# Fitting a nanobody to an arginine-rich surface

Arginine poses a chemical choice: its charged tip can pair with an acid, while its flat face and hydrocarbon stem can rest against nonpolar groups. The target here, a DNA-binding protein from Actinomycetes (possibly a single domain of it), presents several arginines across a patch of helices and loops. Which partner suits each one?

Target sequence: MGSLNVGNLGEYLREQRRNAQLTLRQLADAAGVSNPYLSQIERGLRKPSAEILQQLAKALRISAETLYVQAGILDERSREEAEVRSAILSDPSITERQKQILLEIYDSFRRENGSSRTSGTKDDNNGSKPSG

Starting nanobody: QVQLVESGGGLVQSGDSLRLSCTASGRDFSEFSFGWYRQAPGKRRELVADISSDGTTAYADSVKGRFTISRDNTKDTVYLQMNSLKPEDTAVYYCNAEHDDEIGDYWGKGTQVTVSS

Modelled complex:
């Protein structure tokens, strides 16, 4: 069984920083940390607090929950749930009322499936995933 | 542009020491941060030691107390002194350089370190 192995937080942060077209100094400034500190985080030599992860996620415009999983603070199942909720809540094309109904339906199905534990084979292929 | 050339790898026995060197050329060495990474067959590349442009160092837990990273800005060279080598240290070792004000980084081609039991 693989534990949640999160030794890749730094590599993930570096990749996201490059995708956002930010230098190390720009991200460090936006997150309120020093350049050496951010460098050590990206190189995997320092694990930041949840608060610093939140500042980094805000500066990168990505979900903090994703960083929490990479850092081992949040397991993957909890991250997937949070991403679904976040995607629904941030959708500008639907009303707040519709968002609440969707969240209630989603919660209901999670409770139903969590209590019965599916034993079927999981399709490990590319289902469409909501993305934010 | 920056070119990184590693040297100093080889085959040694458990308990031996090696010193790796990474010589940089092309731009102001003193403005760069450097890292030594290693990759064993079938495993992900992992950072083992880091040295910032101001000289601040950090080490992975697996090498603390055994490895020392240093830099010599007059020779444009970063070193990794590896003491008390173990078979699990066997890997290709890569030098990495990054500038705080640039997007992207630079990698060397790597040098093989093999530690026999």
């Amino acid at each position: 069984m693989g534990s949640l192995n999160v030794g890749n937080l730094g590599e993930y942060l570096r990749e996201q920083r490059r995708n956002a077209q930010l230098t190390l100094r720009q991200l460090a400034d936006a997150a309120g940390v020093s350049n050496p500190y951010l460098s050590q985080i990206e190189r995997g030599l320092r694990k930041p607090s949840a608060e610093i992860l939140q500042q980094l996620a805000k500066a990168l415009r990505i979900s903090a929950e994703t960083l929490y999983v990479q850092a081992g603070i949040l397991d993957e199942r909890s991250r997937e749930e949070a991403e679904v909720r976040s995607a629904i809540l941030s959708d500008p094309s639907i009303t707040e009322r519709q968002k609440q109904i969707l969240l209630e339906i989603y919660d209901s199905f999670r409770r139903e499936n969590g209590s019965s534990r599916t034993s079927g084979t999981k399709d490990d292929n590319n289902g469409s995933k909501p993305s934010g | 542009q920056v070119q990184l050339v590693e040297s100093g790898g080889g085959l040694v026995q458990s308990g031996d020491s090696l010193r790796l060197s990474c010589t940089a050329s092309g731009r102001d060495f003193s403005e760069f941060s450097f890292g030594w990474y290693r990759q064993a067959p079938g495993k992900r590349r992992e950072l083992v030691a880091d040295i910032s442009s101001d000289g601040t160092t950090a080490y992975a837990d697996s090498v603390k107390g055994r490895f020392t990273i240093s830099r010599d800005n007059t020779k444009d060279t970063v070193y990794l002194q590896m003491n008390s080598l173990k078979p699990e240290d066997t890997a290709v070792y890569y030098c990495n350089a990054e500038h705080d004000d640039e997007i992207g980084d630079y990698w060397g081609k790597g040098t093989q370190v093999t530690v026999s039991s």

All structures and effects on binding are computed, not measured, and reflect how a structure prediction model rates the interface. Residues are numbered sequentially along each chain, without an antibody numbering scheme.

The starting nanobody relies heavily on salt bridges. Its D50, in the CDR2 loop, pairs with target R43. In CDR3, E98 pairs with target R14 and R17, D101 with target R25, and D105 with target R14 and R18. Each variant makes substitutions in the running best nanobody, and residues belong to the nanobody unless marked as the target's.

## The CDR loops around target R43

What happens when D50E lengthens an acid in CDR2 and D101T removes one from CDR3?

Result: The pair is expected to hurt, so the starting design stays. E50 keeps the salt bridge to target R43 and adds a hydrogen bond to target S39, but leaves target L45. T101 still lies against target R25 without pairing with its charge. Either substitution could be responsible.

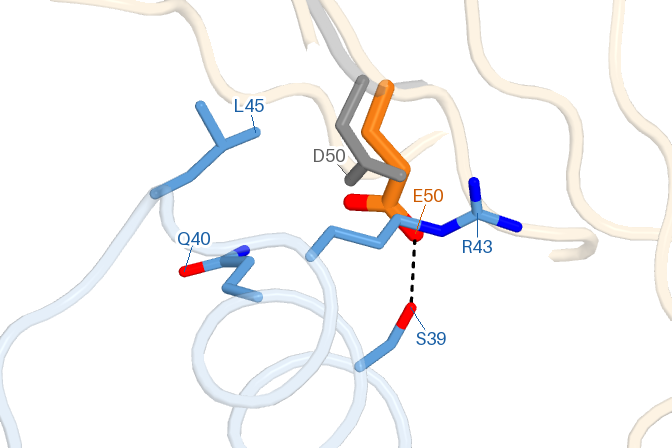
D50E, with the old side chain in gray, the new one in orange, and target S39, Q40, R43 and L45 in blue. In every panel, a dashed line is a polar contact in that particular model; the text goes by what most predictions agree on, which may be fewer bonds.

How does CDR3 respond to two larger side chains, N96H and G104K?

Result: Little change is expected, and neither is kept. Position 96 grazes target R43 before and after, with histidine also brushing target R14. K104 loses glycine's faint contact with target R18. Neither position holds the target firmly here, which may explain the tolerance.

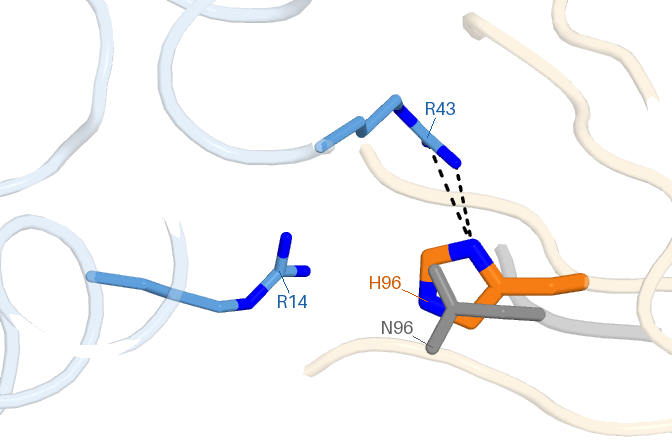
N96H beside target R14 and R43.

What about S33N, which exchanges a hydroxyl for an amide in CDR1?

Result: This substitution is expected to help, and it enters the running best. Serine and asparagine both only skim target R43, so their contacts do not explain the gain.

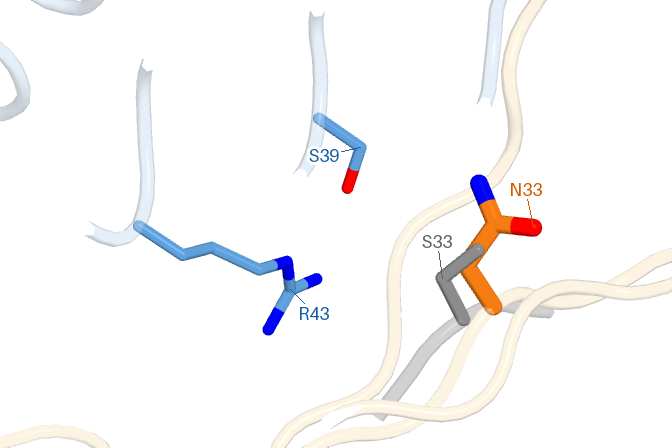
S33N with target S39 and R43.

## CDR2, CDR3 and the target's Q21–R25 stretch

Suppose D50F in CDR2 joins D100V and I103L in CDR3. What follows from making two acids nonpolar and reshaping an isoleucine?

Result: Predicted binding stays about level, and the running best stands. F50 gives up the salt bridge to target R43 but spreads across target S39, Q40, R43 and L45. V100 loses a salt bridge to target R25 and a hydrogen bond to target N35 while retaining the backbone bonds. L103 trades side-chain contact with target R18 for target L22. New packing may offset the lost polar bonds.

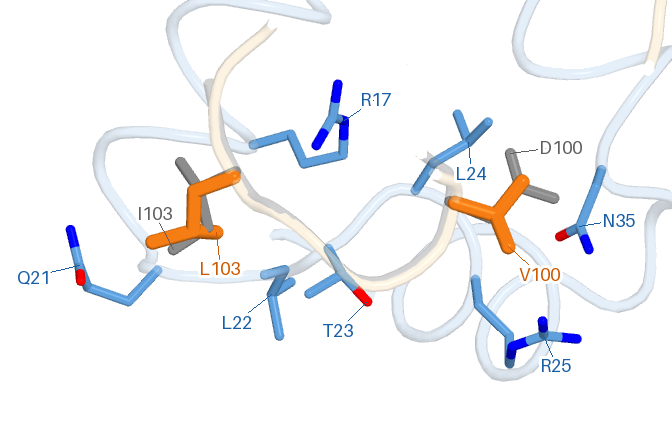
D100V and I103L along target Q21 to R25, with target R17 and N35.

What do T56I in CDR2 and the charge reversal E102K in CDR3 do together?

Result: They are expected to hurt and are dropped. I56 loses threonine's light touch on target P36 and Q40, and K102 brushes only target T23, where glutamate also reached target R17 and L24. The whole nanobody shifts, and L47, S52 and A58 lose contacts. Lysine may be unwelcome near so many arginines, but its effect is not isolated.

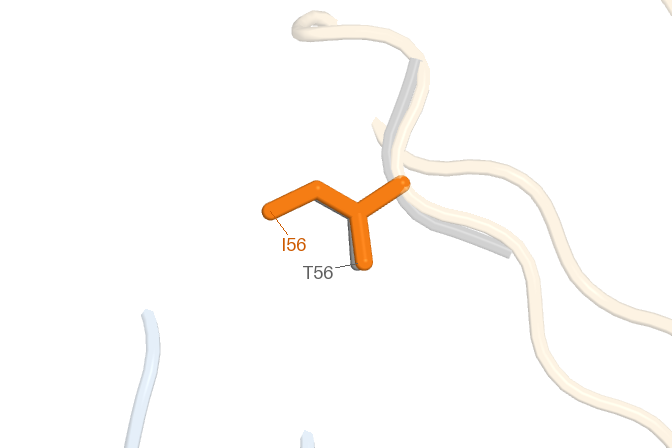
T56I, with the old binder laid onto the new pose and no target residue near enough to draw.

What does D50F do alone?

Result: It is expected to be roughly neutral and is not adopted. The ring again covers target S39, Q40, R43 and L45, whereas aspartate engages only target R43. Broad packing and a single salt bridge appear to be comparable options here.

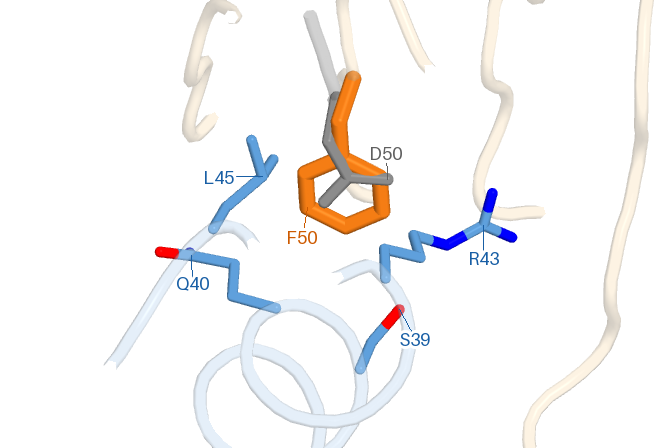
D50F among target S39, Q40, R43 and L45.

How does CDR3 take a neighbouring ring and acid, I103F and G104E?

Result: The prediction is that they hurt, and both are discarded. F103 exchanges packing against target R18 for target L22. E104 forms a salt bridge with target R18, but D105 loses its own to that residue, and E98 loses one to target R17. The added acid may simply compete for an occupied partner.

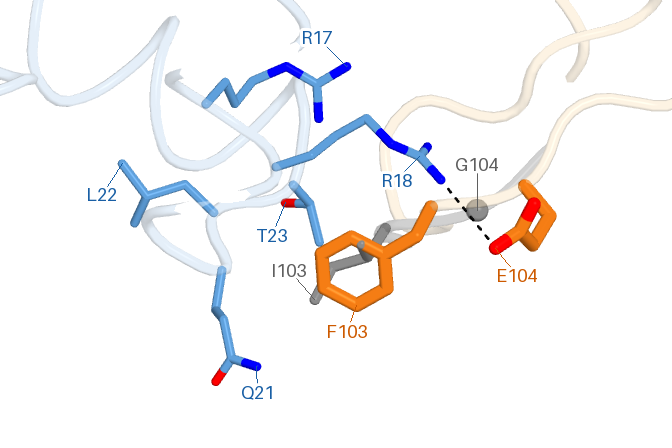
I103F and G104E near target R17, R18, Q21, L22 and T23.

And T56I with no accompanying substitution?

Result: It is expected to hurt, so threonine stays. Its faint contacts move from target P36 and Q40 to target R43 and L45. Farther away, D100 loses a backbone hydrogen bond to target T23, and D105 its salt bridge to target R14. Replacing the small polar side chain may disturb how the nanobody sits.

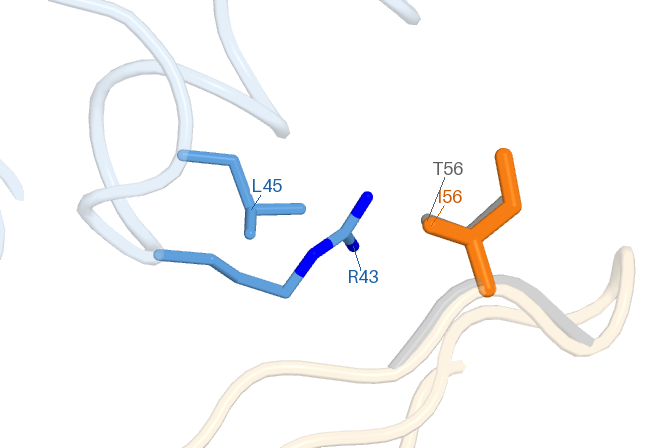
T56I with target R43 and L45, the old binder laid onto the new pose.

What if D100Q and G104D move a negative charge along CDR3?

Result: No clear difference is expected, and the running best is unchanged. Q100 loses the salt bridge to target R25 but preserves the backbone bonds and the hydrogen bond to target N35. D104 pairs with target R18 as E98 parts from target R17. Gains and losses seem to cancel.

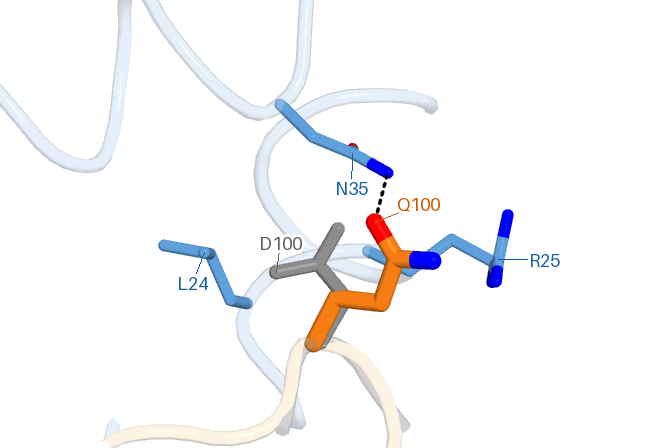
D100Q beside target L24, R25 and N35.

What comes of I103L alone, which only moves a side-chain branch?

Result: The expected effect is negligible, and isoleucine remains. Leucine keeps target Q21 and T23 and reaches target L22, but surrenders both packing and a backbone hydrogen bond with target R18. This patch apparently accepts either shape.

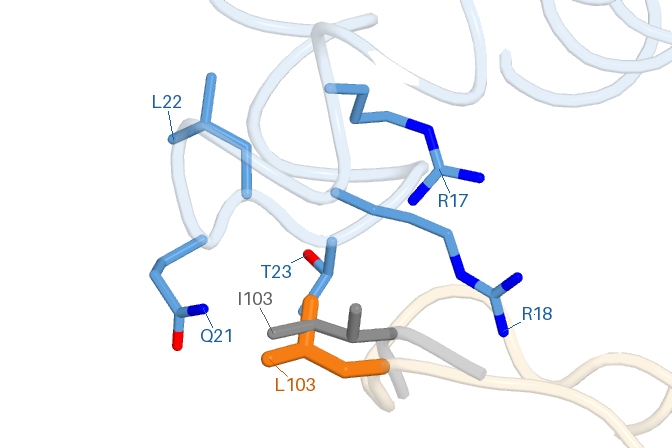
I103L with target R17, R18, Q21, L22 and T23.

How do two aromatic rings in CDR3, D100W and I103F, fare?

Result: Together they are expected to hurt, and neither is kept. W100 retains the backbone bonds to target L24 and R25, but loses the salt bridge and the hydrogen bonds to target T23 and N35. F103 holds only target Q21, letting go of target R18 and T23. The rings may be too bulky to settle along this stretch.

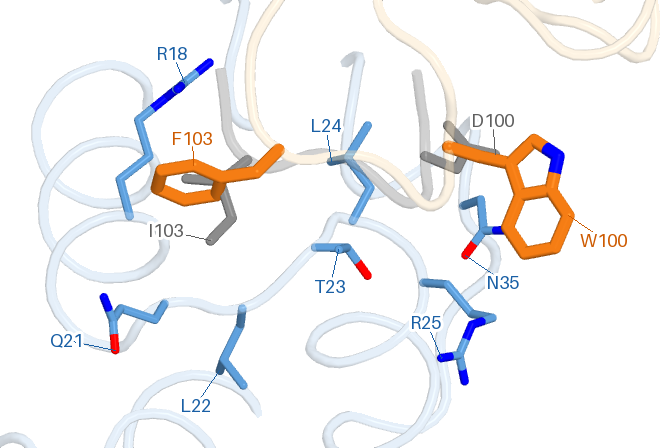
D100W and I103F with target R18, Q21 to R25, and N35.

What happens when each CDR trades an acid for a nonpolar residue, through E31L, D50F and D100V?

Result: The combination is expected to help and becomes the running best. L31 lightly meets target R25, where glutamate had no stable contact. F50 replaces its salt bridge with packing across target S39, Q40, R43 and L45. V100 keeps just a backbone bond to target R25 and contact with target N35. D50F and D100V were neutral alongside I103L, which hints at a role for L31, but no variant isolates it and its slight contact explains little.

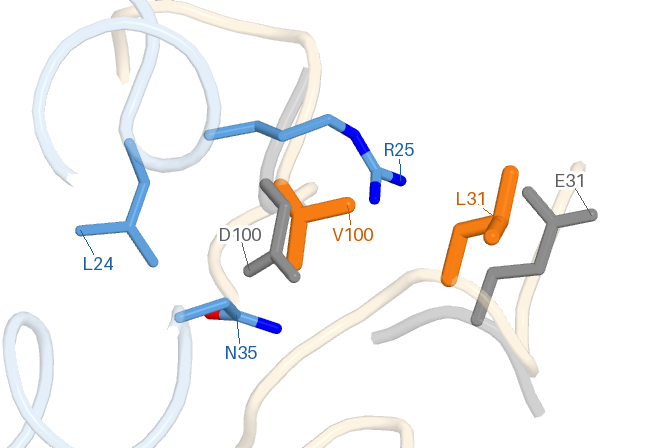
D100V and E31L near target L24, R25 and N35.

From there, what do N33D, the reversion F50D and the slightly larger V100I bring?

Result: These are expected to hurt, so N33, F50 and V100 stay. The hydrogen bond from position 33 switches from target N35 to target S39. D50 recovers the salt bridge to target R43 but forfeits the ring's wider coverage, and E98 loses its bridge to that arginine. I100 gains a backbone bond to target T23 and leaves target N35. Crowding acids near one arginine is a possible cause.

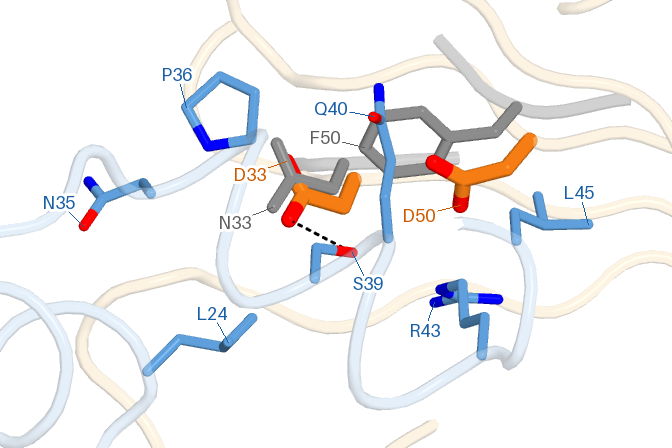
F50D and N33D with target residues including N35, S39, Q40, R43 and L45.

## CDR3 and target R14, R17 and R18

What is the effect of shortening a CDR3 acid with E102D?

Result: Binding is predicted to be much the same, and E102 is retained. Both acids sit at the fringe of target R17, T23 and L24, so their length probably matters little.

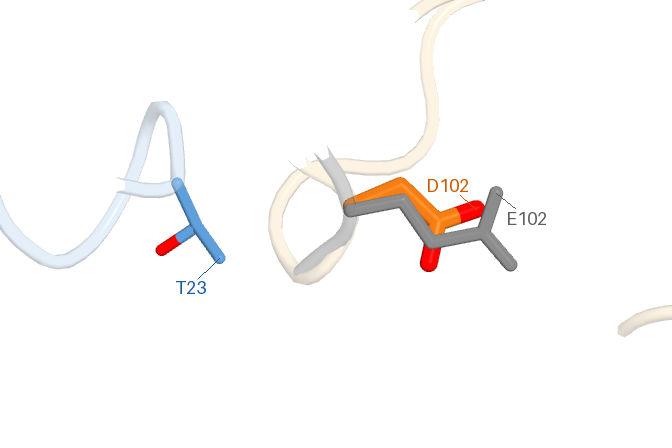
E102D beside target T23.

What about D105N, which removes a CDR3 charge while keeping the shape?

Result: It is expected neither to help nor to hurt, and is not carried forward. The salt bridge to target R18 gives way to glancing contacts with target R14 and R18, suggesting that this charge pair is dispensable.

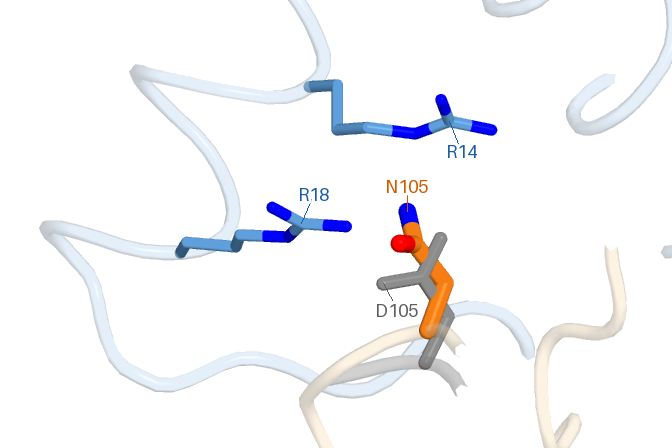
D105N with target R14 and R18.

How does this end of CDR3 respond to the bulk of G104L and D105W?

Result: The pair is expected to help and joins the running best. W105 abandons the salt bridge to target R18 and lies against target R14 and R43. L104 has no lasting contact, where glycine grazed target R18. Elsewhere, V100 gains packing with target R25 and I103 with target L22, although E98 loses bridges to target R18 and R43. Tryptophan's broad ring suits arginine and plausibly contributes, but the two substitutions are not tested separately.

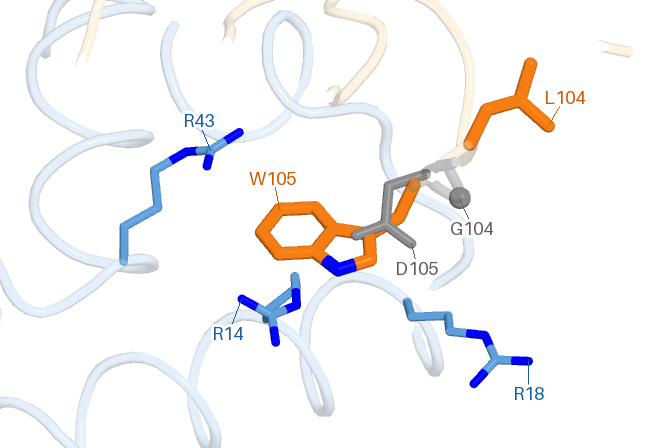
D105W and G104L with target R14, R18 and R43.

## The whole interface

The overall best carries E31L, S33N, D50F, D100V, G104L and D105W. It is predicted to be a far better binder than the start, with moderate confidence in the modelled interface.

Final nanobody: QVQLVESGGGLVQSGDSLRLSCTASGRDFSLFNFGWYRQAPGKRRELVAFISSDGTTAYADSVKGRFTISRDNTKDTVYLQMNSLKPEDTAVYYCNAEHVDEILWYWGKGTQVTVSS

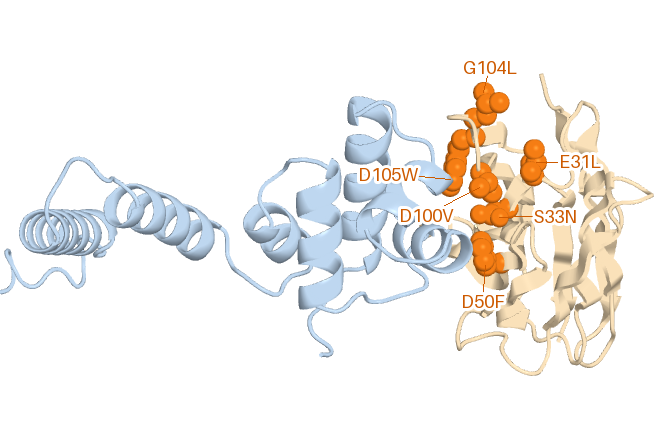
The final complex, with the target in pale blue, the binder in pale orange and the side chains that differ from the start as orange spheres.

For all this site's positive charge, the predictions favor a few well-placed acids amid nonpolar packing. E98 and D101 pair with target R17 and R25, while framework R44 meets target E11. Aromatic rings cover other arginines: F50 spans target P36, S39, Q40 and R43, and W105 lies against target R14 and R43. Target R43 is further enclosed by L47 and by hydrogen bonds from Y37 and N96. The nonpolar substitutions show their benefit in combinations, and D50F alone is neutral.

Along target Q21 to R25, the predictions favor backbone hydrogen bonding from a modestly sized residue at 100, with isoleucine or leucine at 103. They also favor small polar side chains at 33, where asparagine bonds to target S39, and at 56, where threonine rests against target P36.

The clearest thing to avoid is isoleucine at 56. With less certainty, because the substitutions come in groups, the predictions also disfavor rings at 100 and 103, lysine at 102, acids at both 33 and 50, and giving up the acid at 101.